Q: The target is a VRR-NUC domain-containing protein from Hyphomicrobiales.

Target sequence: MATPRRIPEWRLQHAAIKALFQARKEGMALRYAASMNAGLRSPRDRAIAKATGMAAGEPDLNIYLPKGRLLQIEYKTEDGELSSEQIDAHAEILDLGFPPVAVVVAKDEDDAANQTLKLVRQRIQDIQ

Starting nanobody, numbered sequentially along its chain: QVQLQESGGGLVQAGGSLRLSCAASGTIDRINWKGWYRQAPGKERELVASIRSSGKIKYADSVKGRFTISRDNAKNTVYLQMNSLKPEDTAVYYCAVLVSVRGPPRRYGTYWGQGTQVTVSS

This is the structural model for those sequences.
Amino acid sequence: MATPRRIPEWRLQHAAIKALFQARKEGMALRYAASMNAGLRSPRDRAIAKATGMAAGEPDLNIYLPKGRLLQIEYKTEDGELSSEQIDAHAEILDLGFPPVAVVVAKDEDDAANQTLKLVRQRIQDIQ
Amino acid sequence: QVQLQESGGGLVQAGGSLRLSCAASGTIDRINWKGWYRQAPGKERELVASIRSSGKIKYADSVKGRFTISRDNAKNTVYLQMNSLKPEDTAVYYCAVLVSVRGPPRRYGTYWGQGTQVTVSS
């Protein structure tokens, strides 16, 4: 009668970060930083975050690649949906001429890590 | 699965006009953003015009007043009317769409057309 356990989105991102850390350690030319949009905040901390520029819908992860390229990733479970704020942010990023935000829909941690590394390798190879 | 079919490119004299079309087909729940990009040889791909599901439109400064983006939502089609064409407008033009795809799981993606050549002779 146990409810099947769902893997929370942060675990998908955590697995991806571990893979990126290892790839960097092995010599891949990249830098990554999370946006940290998620989390519980006191009313004061929410006000400070908003006042200092935290934006609704910002992609979860920014990856900086050679030749000034940017790869942005949103992580979702198979049940997950983009919020309207995320959709608007993704469209605004496109309007500014950046590459599309990649949405990684992953079934588990290994899947998230593998898709992330594939995207990075693809983007490095596509740099012209 | 989303496919884009571009048409309307070609060779035209400076001052002339062309109308590009891009029809999206496949398993589409919603198209949230539609855009036209162009890429000239040796240059970065650049946004030319976009239209959001809300109807909000954006143009690159270099094409304002000459190009018009429009859509037919019933046909999942986006158009680019290109007037007063200049040799500098010569490029491969690509359409792109940001879509949500129905299914378990629901998926989101940006899909690109194969590109259509526009050549503007002086």

A: All the structures and binding effects discussed here are predicted by computation, and none is measured.

Q: What does R52K, in the binder's CDR2, do?

A: The predicted effect is negative. In the parent, the best design so far, R52 lies against the target's helical residues A91 and E92 and forms a salt bridge with its D95. With lysine, the binder cannot be placed reliably on the target. Since the charge is preserved, arginine's reach or its broad hydrogen-bonding tip may matter.

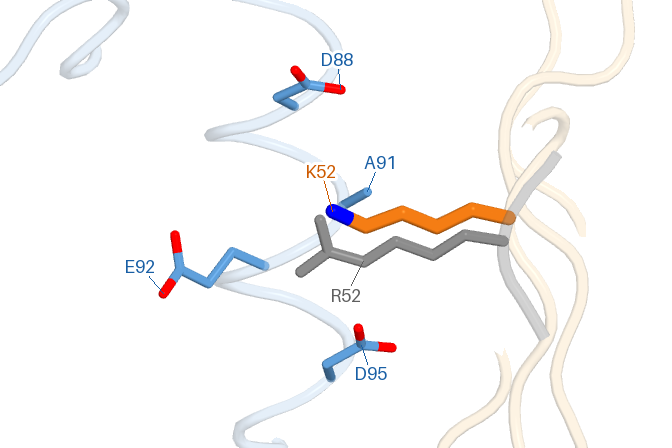
R52K near target D88, A91, E92 and D95, with the old side chain gray, the new one orange and target residues blue. Throughout, dashed lines are the polar contacts of just the one model drawn; the description keeps to bonds found in a majority of the models.

Q: And R52E at the same position?

A: This too has a negative predicted effect, so the starting sequence remains the parent. Again there is no dependable model of the complex to inspect. Glutamate would plausibly be repelled by the target's acidic E92 and D95, though the lysine result suggests that charge is only part of the requirement.

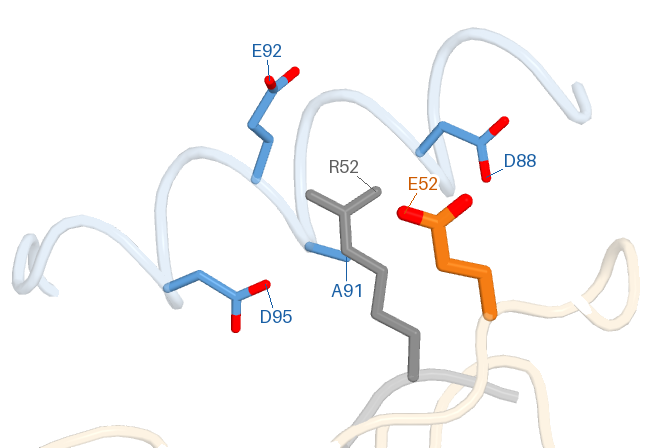
R52E shown with target D88, A91, E92 and D95.

Q: How about N32Y in CDR1, K58V in CDR2 and Y108W in CDR3 together?

A: Their predicted effect is positive, and this design becomes the parent. Binder Y32 rests on target I87 as the asparagine does, while V58 gives up lysine's hydrogen bond to the target's D95 backbone and only grazes that residue. Binder W108 loses a hydrogen bond to the target's L82 backbone, but still covers target E81, L82 and V103 and extends to V105.

Elsewhere, binder Y37 and W112 gain packing against target L94, and Y37 replaces W33 as a hydrogen-bond partner of target D95. Binder E44 loses its salt bridge to target R69, and binder L98 leaves target H90. Greater nonpolar coverage may outweigh the losses, but no single mutation can be credited.

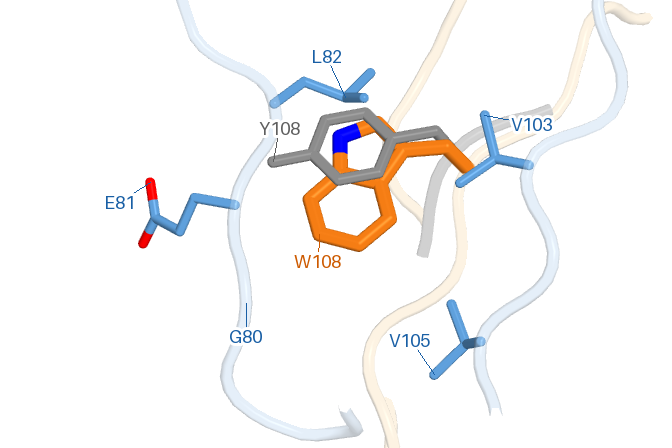
Y108W among target G80, E81, L82, V103 and V105.

Q: What happens with P105G and R106Y in CDR3?

A: The pair is negative in its predicted effect and is not kept. The parent's P105 sits against target E78 and V105, and its R106 makes a salt bridge with target E81. The mutant has no reliably predicted binding arrangement. Glycine may loosen the loop and tyrosine removes a charge, but this design cannot separate the two.

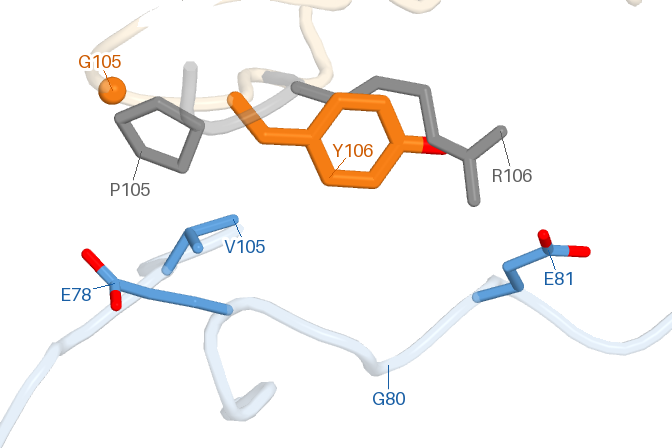
P105G and R106Y beside target E78, G80, E81 and V105.

Q: What about L98F, also in CDR3?

A: The predicted effect is strongly positive, making this the new parent. Binder L98 has no consistent contact in the preceding parent, whereas phenylalanine reaches target L82. The larger, flat side chain probably fills a nonpolar space that leucine leaves open. As the only mutation, L98F accounts for the gain.

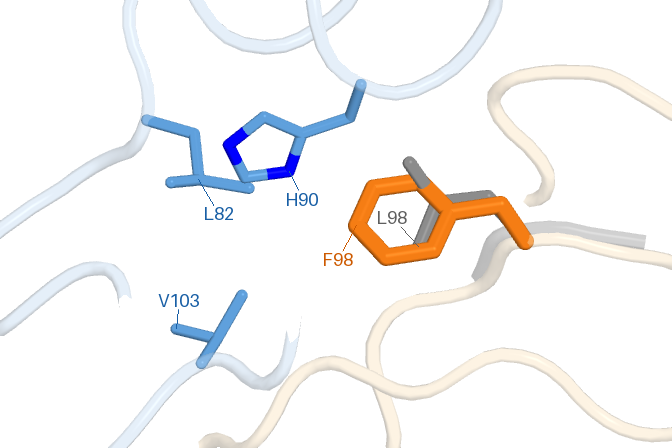
L98F with target L82, H90 and V103.

Q: How does Y32K in CDR1 fare?

A: It has a strongly negative predicted effect, so Y32 stays. Both side chains lie against target I87, and the contacts alone do not explain the drop. One possibility is that a ring covers this nonpolar helix residue better than a flexible, charged chain does.

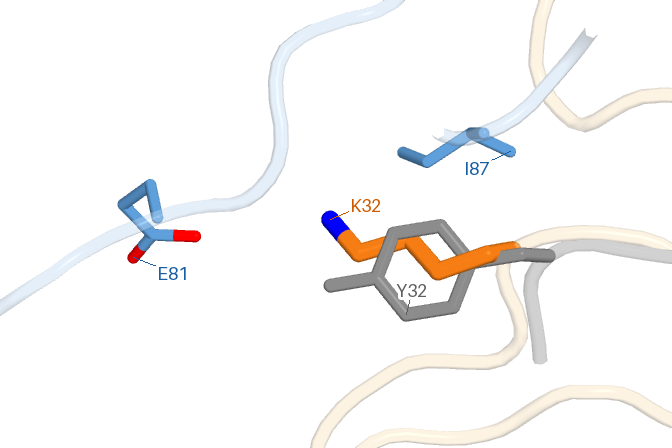
Y32K near target E81 and I87.

Q: Suppose CDR3 takes R102I and W108Y?

A: Here the predicted effect is negative, and the parent is unchanged. Binder position 102 makes no lasting contact as either residue. Tyrosine at 108 retains target L82, V103 and V105 but loses E81. Binder P105 also slips off target V105, while binder Y37 gains packing against target D95. The smaller ring at 108 is the likelier cause, given its place in the interface, but it is not tested alone.

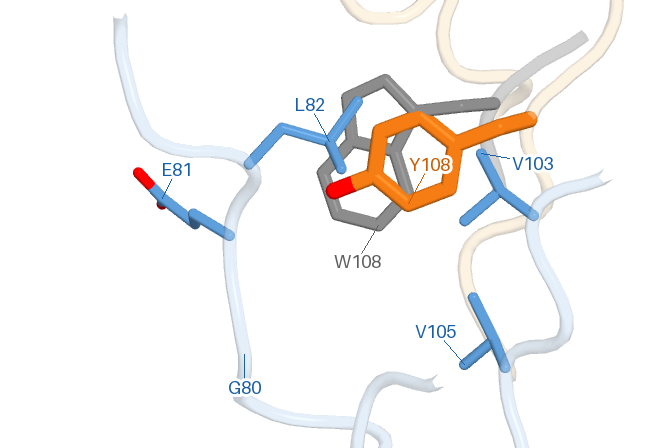
W108Y among target G80, E81, L82, V103 and V105.

Q: What comes of F98W with R106Y, in the same loop?

A: The predicted effect is large and negative, and neither is carried forward. Where binder F98 presses against target L82, tryptophan only brushes the target's H90 and A91. Binder Y106 trades the salt bridge with target E81 for faint contact with target E78, G80 and V105, and binder P105 loses its hold on V105. Tryptophan may be too bulky for the space, although the lost salt bridge could explain the result as well.

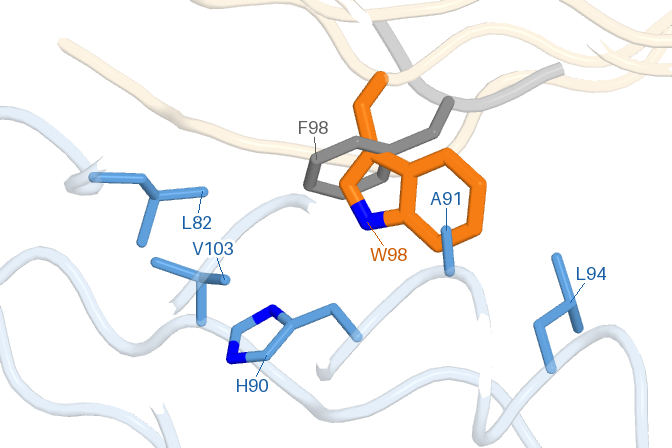
F98W with target L82, H90, A91, L94 and V103.

Q: And Y32F, S50Q and R107S, one in each CDR?

A: The predicted effect is about neutral, so the parent stands. Binder F32 still meets target I87, Q50 hydrogen-bonds to target D95 as serine does, and position 107 skims target V105 either way. Two hydrogen bonds to the target backbone appear, from binder W33 to I87 and from binder R106 to G80, without a net benefit. The main contacts seem to tolerate these substitutions, though opposing effects could be cancelling.

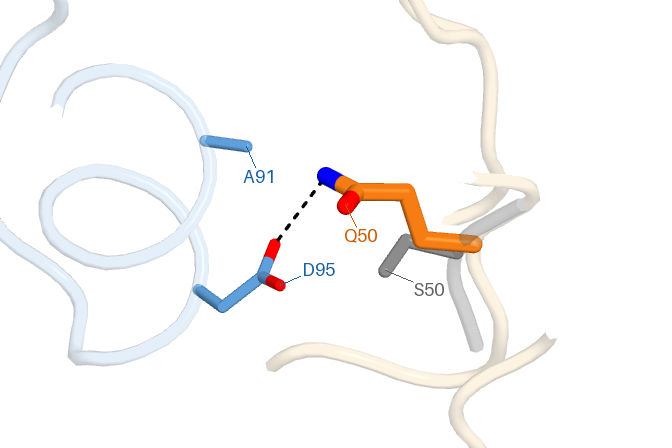
S50Q beside target A91 and D95.

Q: What does R106Y do by itself?

A: Alone, its predicted effect is strongly negative, and the binder keeps R106. The salt bridge to target E81 disappears, leaving a tyrosine that hardly reaches target V105. Neighboring binder P105 also loses both its target partners, E78 and V105. This suggests that the charge pair holds this stretch of CDR3 in place. It also means the earlier designs containing R106Y say little about P105G or F98W individually.

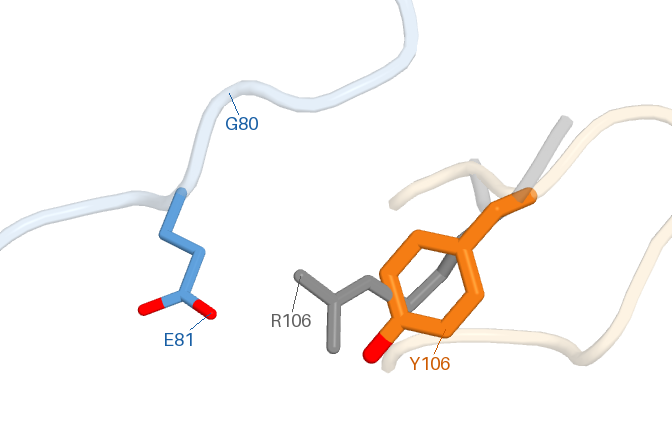
R106Y near target G80 and E81.

Q: What about P105L, next door?

A: The predicted effect comes out negative, so proline remains. Leucine maintains contact with target E78 but not with V105 on the target's strand. Proline's constrained backbone may shape the loop so that it meets both, which a larger nonpolar side chain does not reproduce.

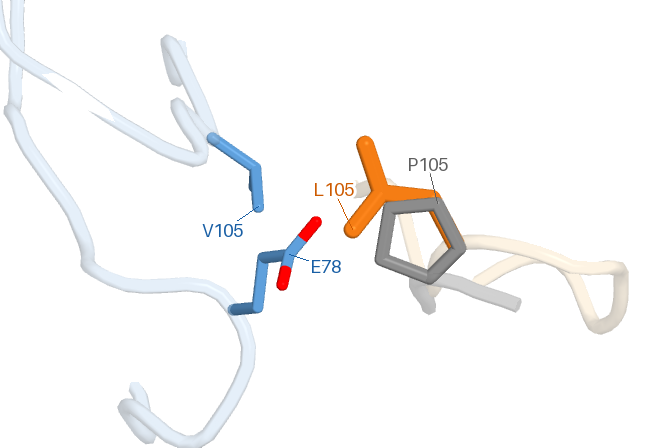
P105L with target E78 and V105.

Q: How does S50F in CDR2 turn out?

A: Its predicted effect is strongly negative, and it is dropped. Serine's hydrogen bond to target D95 gives way to a phenyl ring lying against that acid. A new hydrogen bond from binder R106 to the target's G80 backbone does not compensate. Covering a carboxylate without offering it a polar partner is probably costly, which fits the tolerance for glutamine here in the earlier triple mutant.

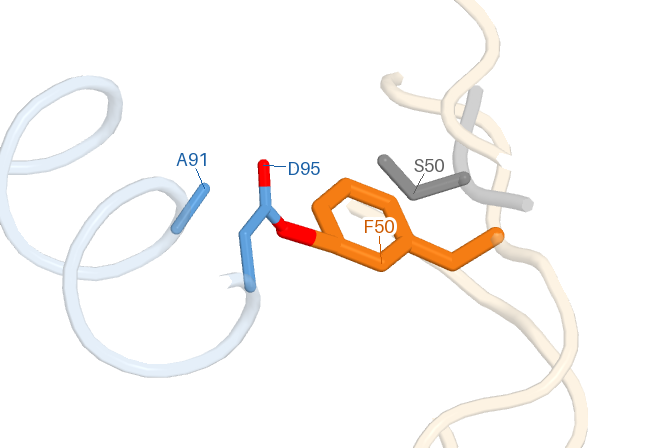
S50F beside target A91 and D95.

Q: What if W33Y in CDR1 is combined with T110V in CDR3?

A: Together they have a positive predicted effect, and this design takes over as the parent. Binder W33 lies along target I87, H90, A91 and L94, whereas tyrosine covers A91, L94 and D95 and hydrogen-bonds to D95. Binder V110 keeps threonine's contact with target P100 and adds L94. Meanwhile, binder F98 picks up target I87 and H90, and binder Y37 loses its hydrogen bond to D95.

The smaller ring at 33 may leave room for F98, and valine may suit its nonpolar neighbors better than threonine. How the gain divides between them is unknown.

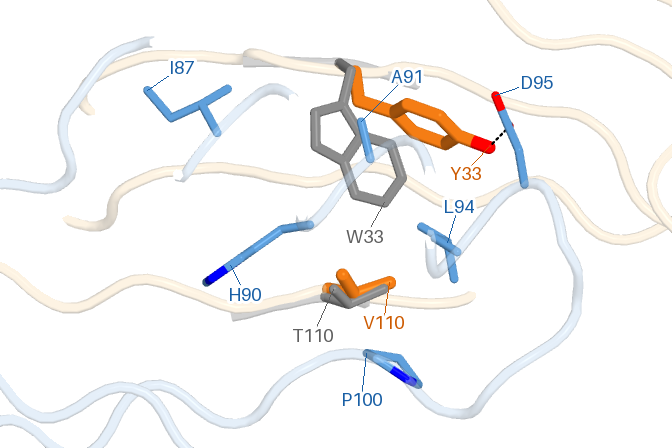
W33Y and T110V with target I87, H90, A91, L94, D95 and P100.

Q: What follows from Y32V and Y33T in CDR1, plus R107W in CDR3?

A: A strongly negative predicted effect follows, leaving the parent in place. Binder V32 still contacts target I87, but T33 loses the hydrogen bond to target D95, leaves L94 and only grazes A91 and D95. Binder W107 swaps a marginal contact with target V105 for one with V103, and binder F98 loses target I87. Shrinking both CDR1 rings probably leaves the target helix poorly covered, though none of the three mutations is isolated.

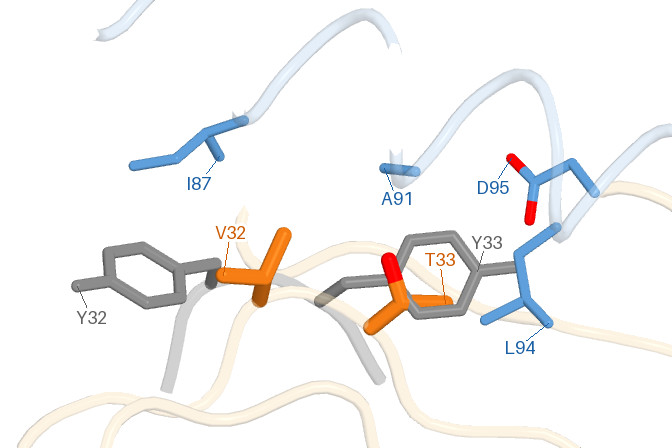
Y32V and Y33T near target I87, A91, L94 and D95.

Q: And V58Q in CDR2?

A: The predicted effect is essentially neutral, and V58 is retained. Valine and glutamine both make only glancing contact with target D95, so this position appears peripheral enough to accept either a nonpolar or an uncharged polar side chain.

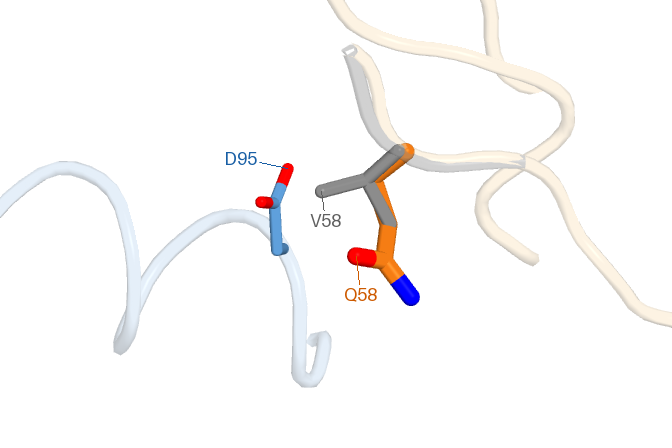
V58Q beside target D95.

Q: Which design is best overall?

A: It is the one carrying N32Y, W33Y, K58V, L98F, Y108W and T110V. Relative to the start, their combined predicted effect is strongly positive, and the interface is modelled with confidence.

Its sequence is: QVQLQESGGGLVQAGGSLRLSCAASGTIDRIYYKGWYRQAPGKERELVASIRSSGKIVYADSVKGRFTISRDNAKNTVYLQMNSLKPEDTAVYYCAVFVSVRGPPRRWGVYWGQGTQVTVSS

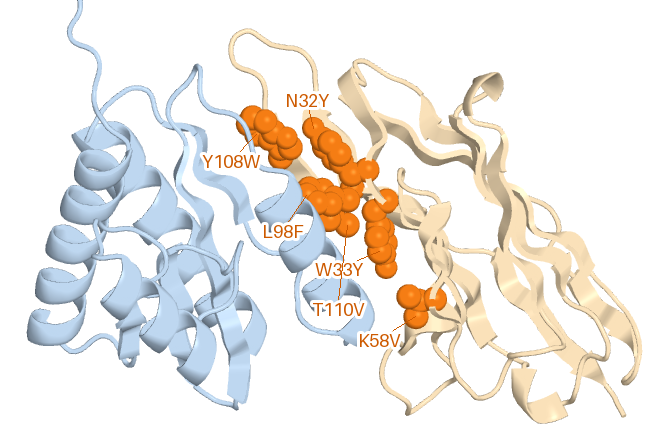
The whole final complex, with the target pale blue, the binder pale orange and side chains that differ from the start as orange spheres.

Q: What does this target want from a binder?

A: The predictions favor ring-shaped and nonpolar side chains over its hydrophobic surface. The clearest case is binder F98, against target L82, I87 and H90. Around it, binder Y32 covers target I87, W108 spans target E81, L82, V103 and V105, and V110 meets target L94 and P100. Proline is preferred to leucine at binder position 105.

They also favor suitable partners for the target's acids. Binder R52 forms salt bridges with target D88 and D95, binder R106 pairs with target E81, and binder Y33 and S50 hydrogen-bond to D95. Binder position 58, and perhaps 107, leave more freedom.

The predictions weigh against lysine or glutamate at binder position 52, tyrosine at 106, lysine at 32 and phenylalanine at 50. Less directly, they also discourage replacing the two CDR1 tyrosines with small side chains.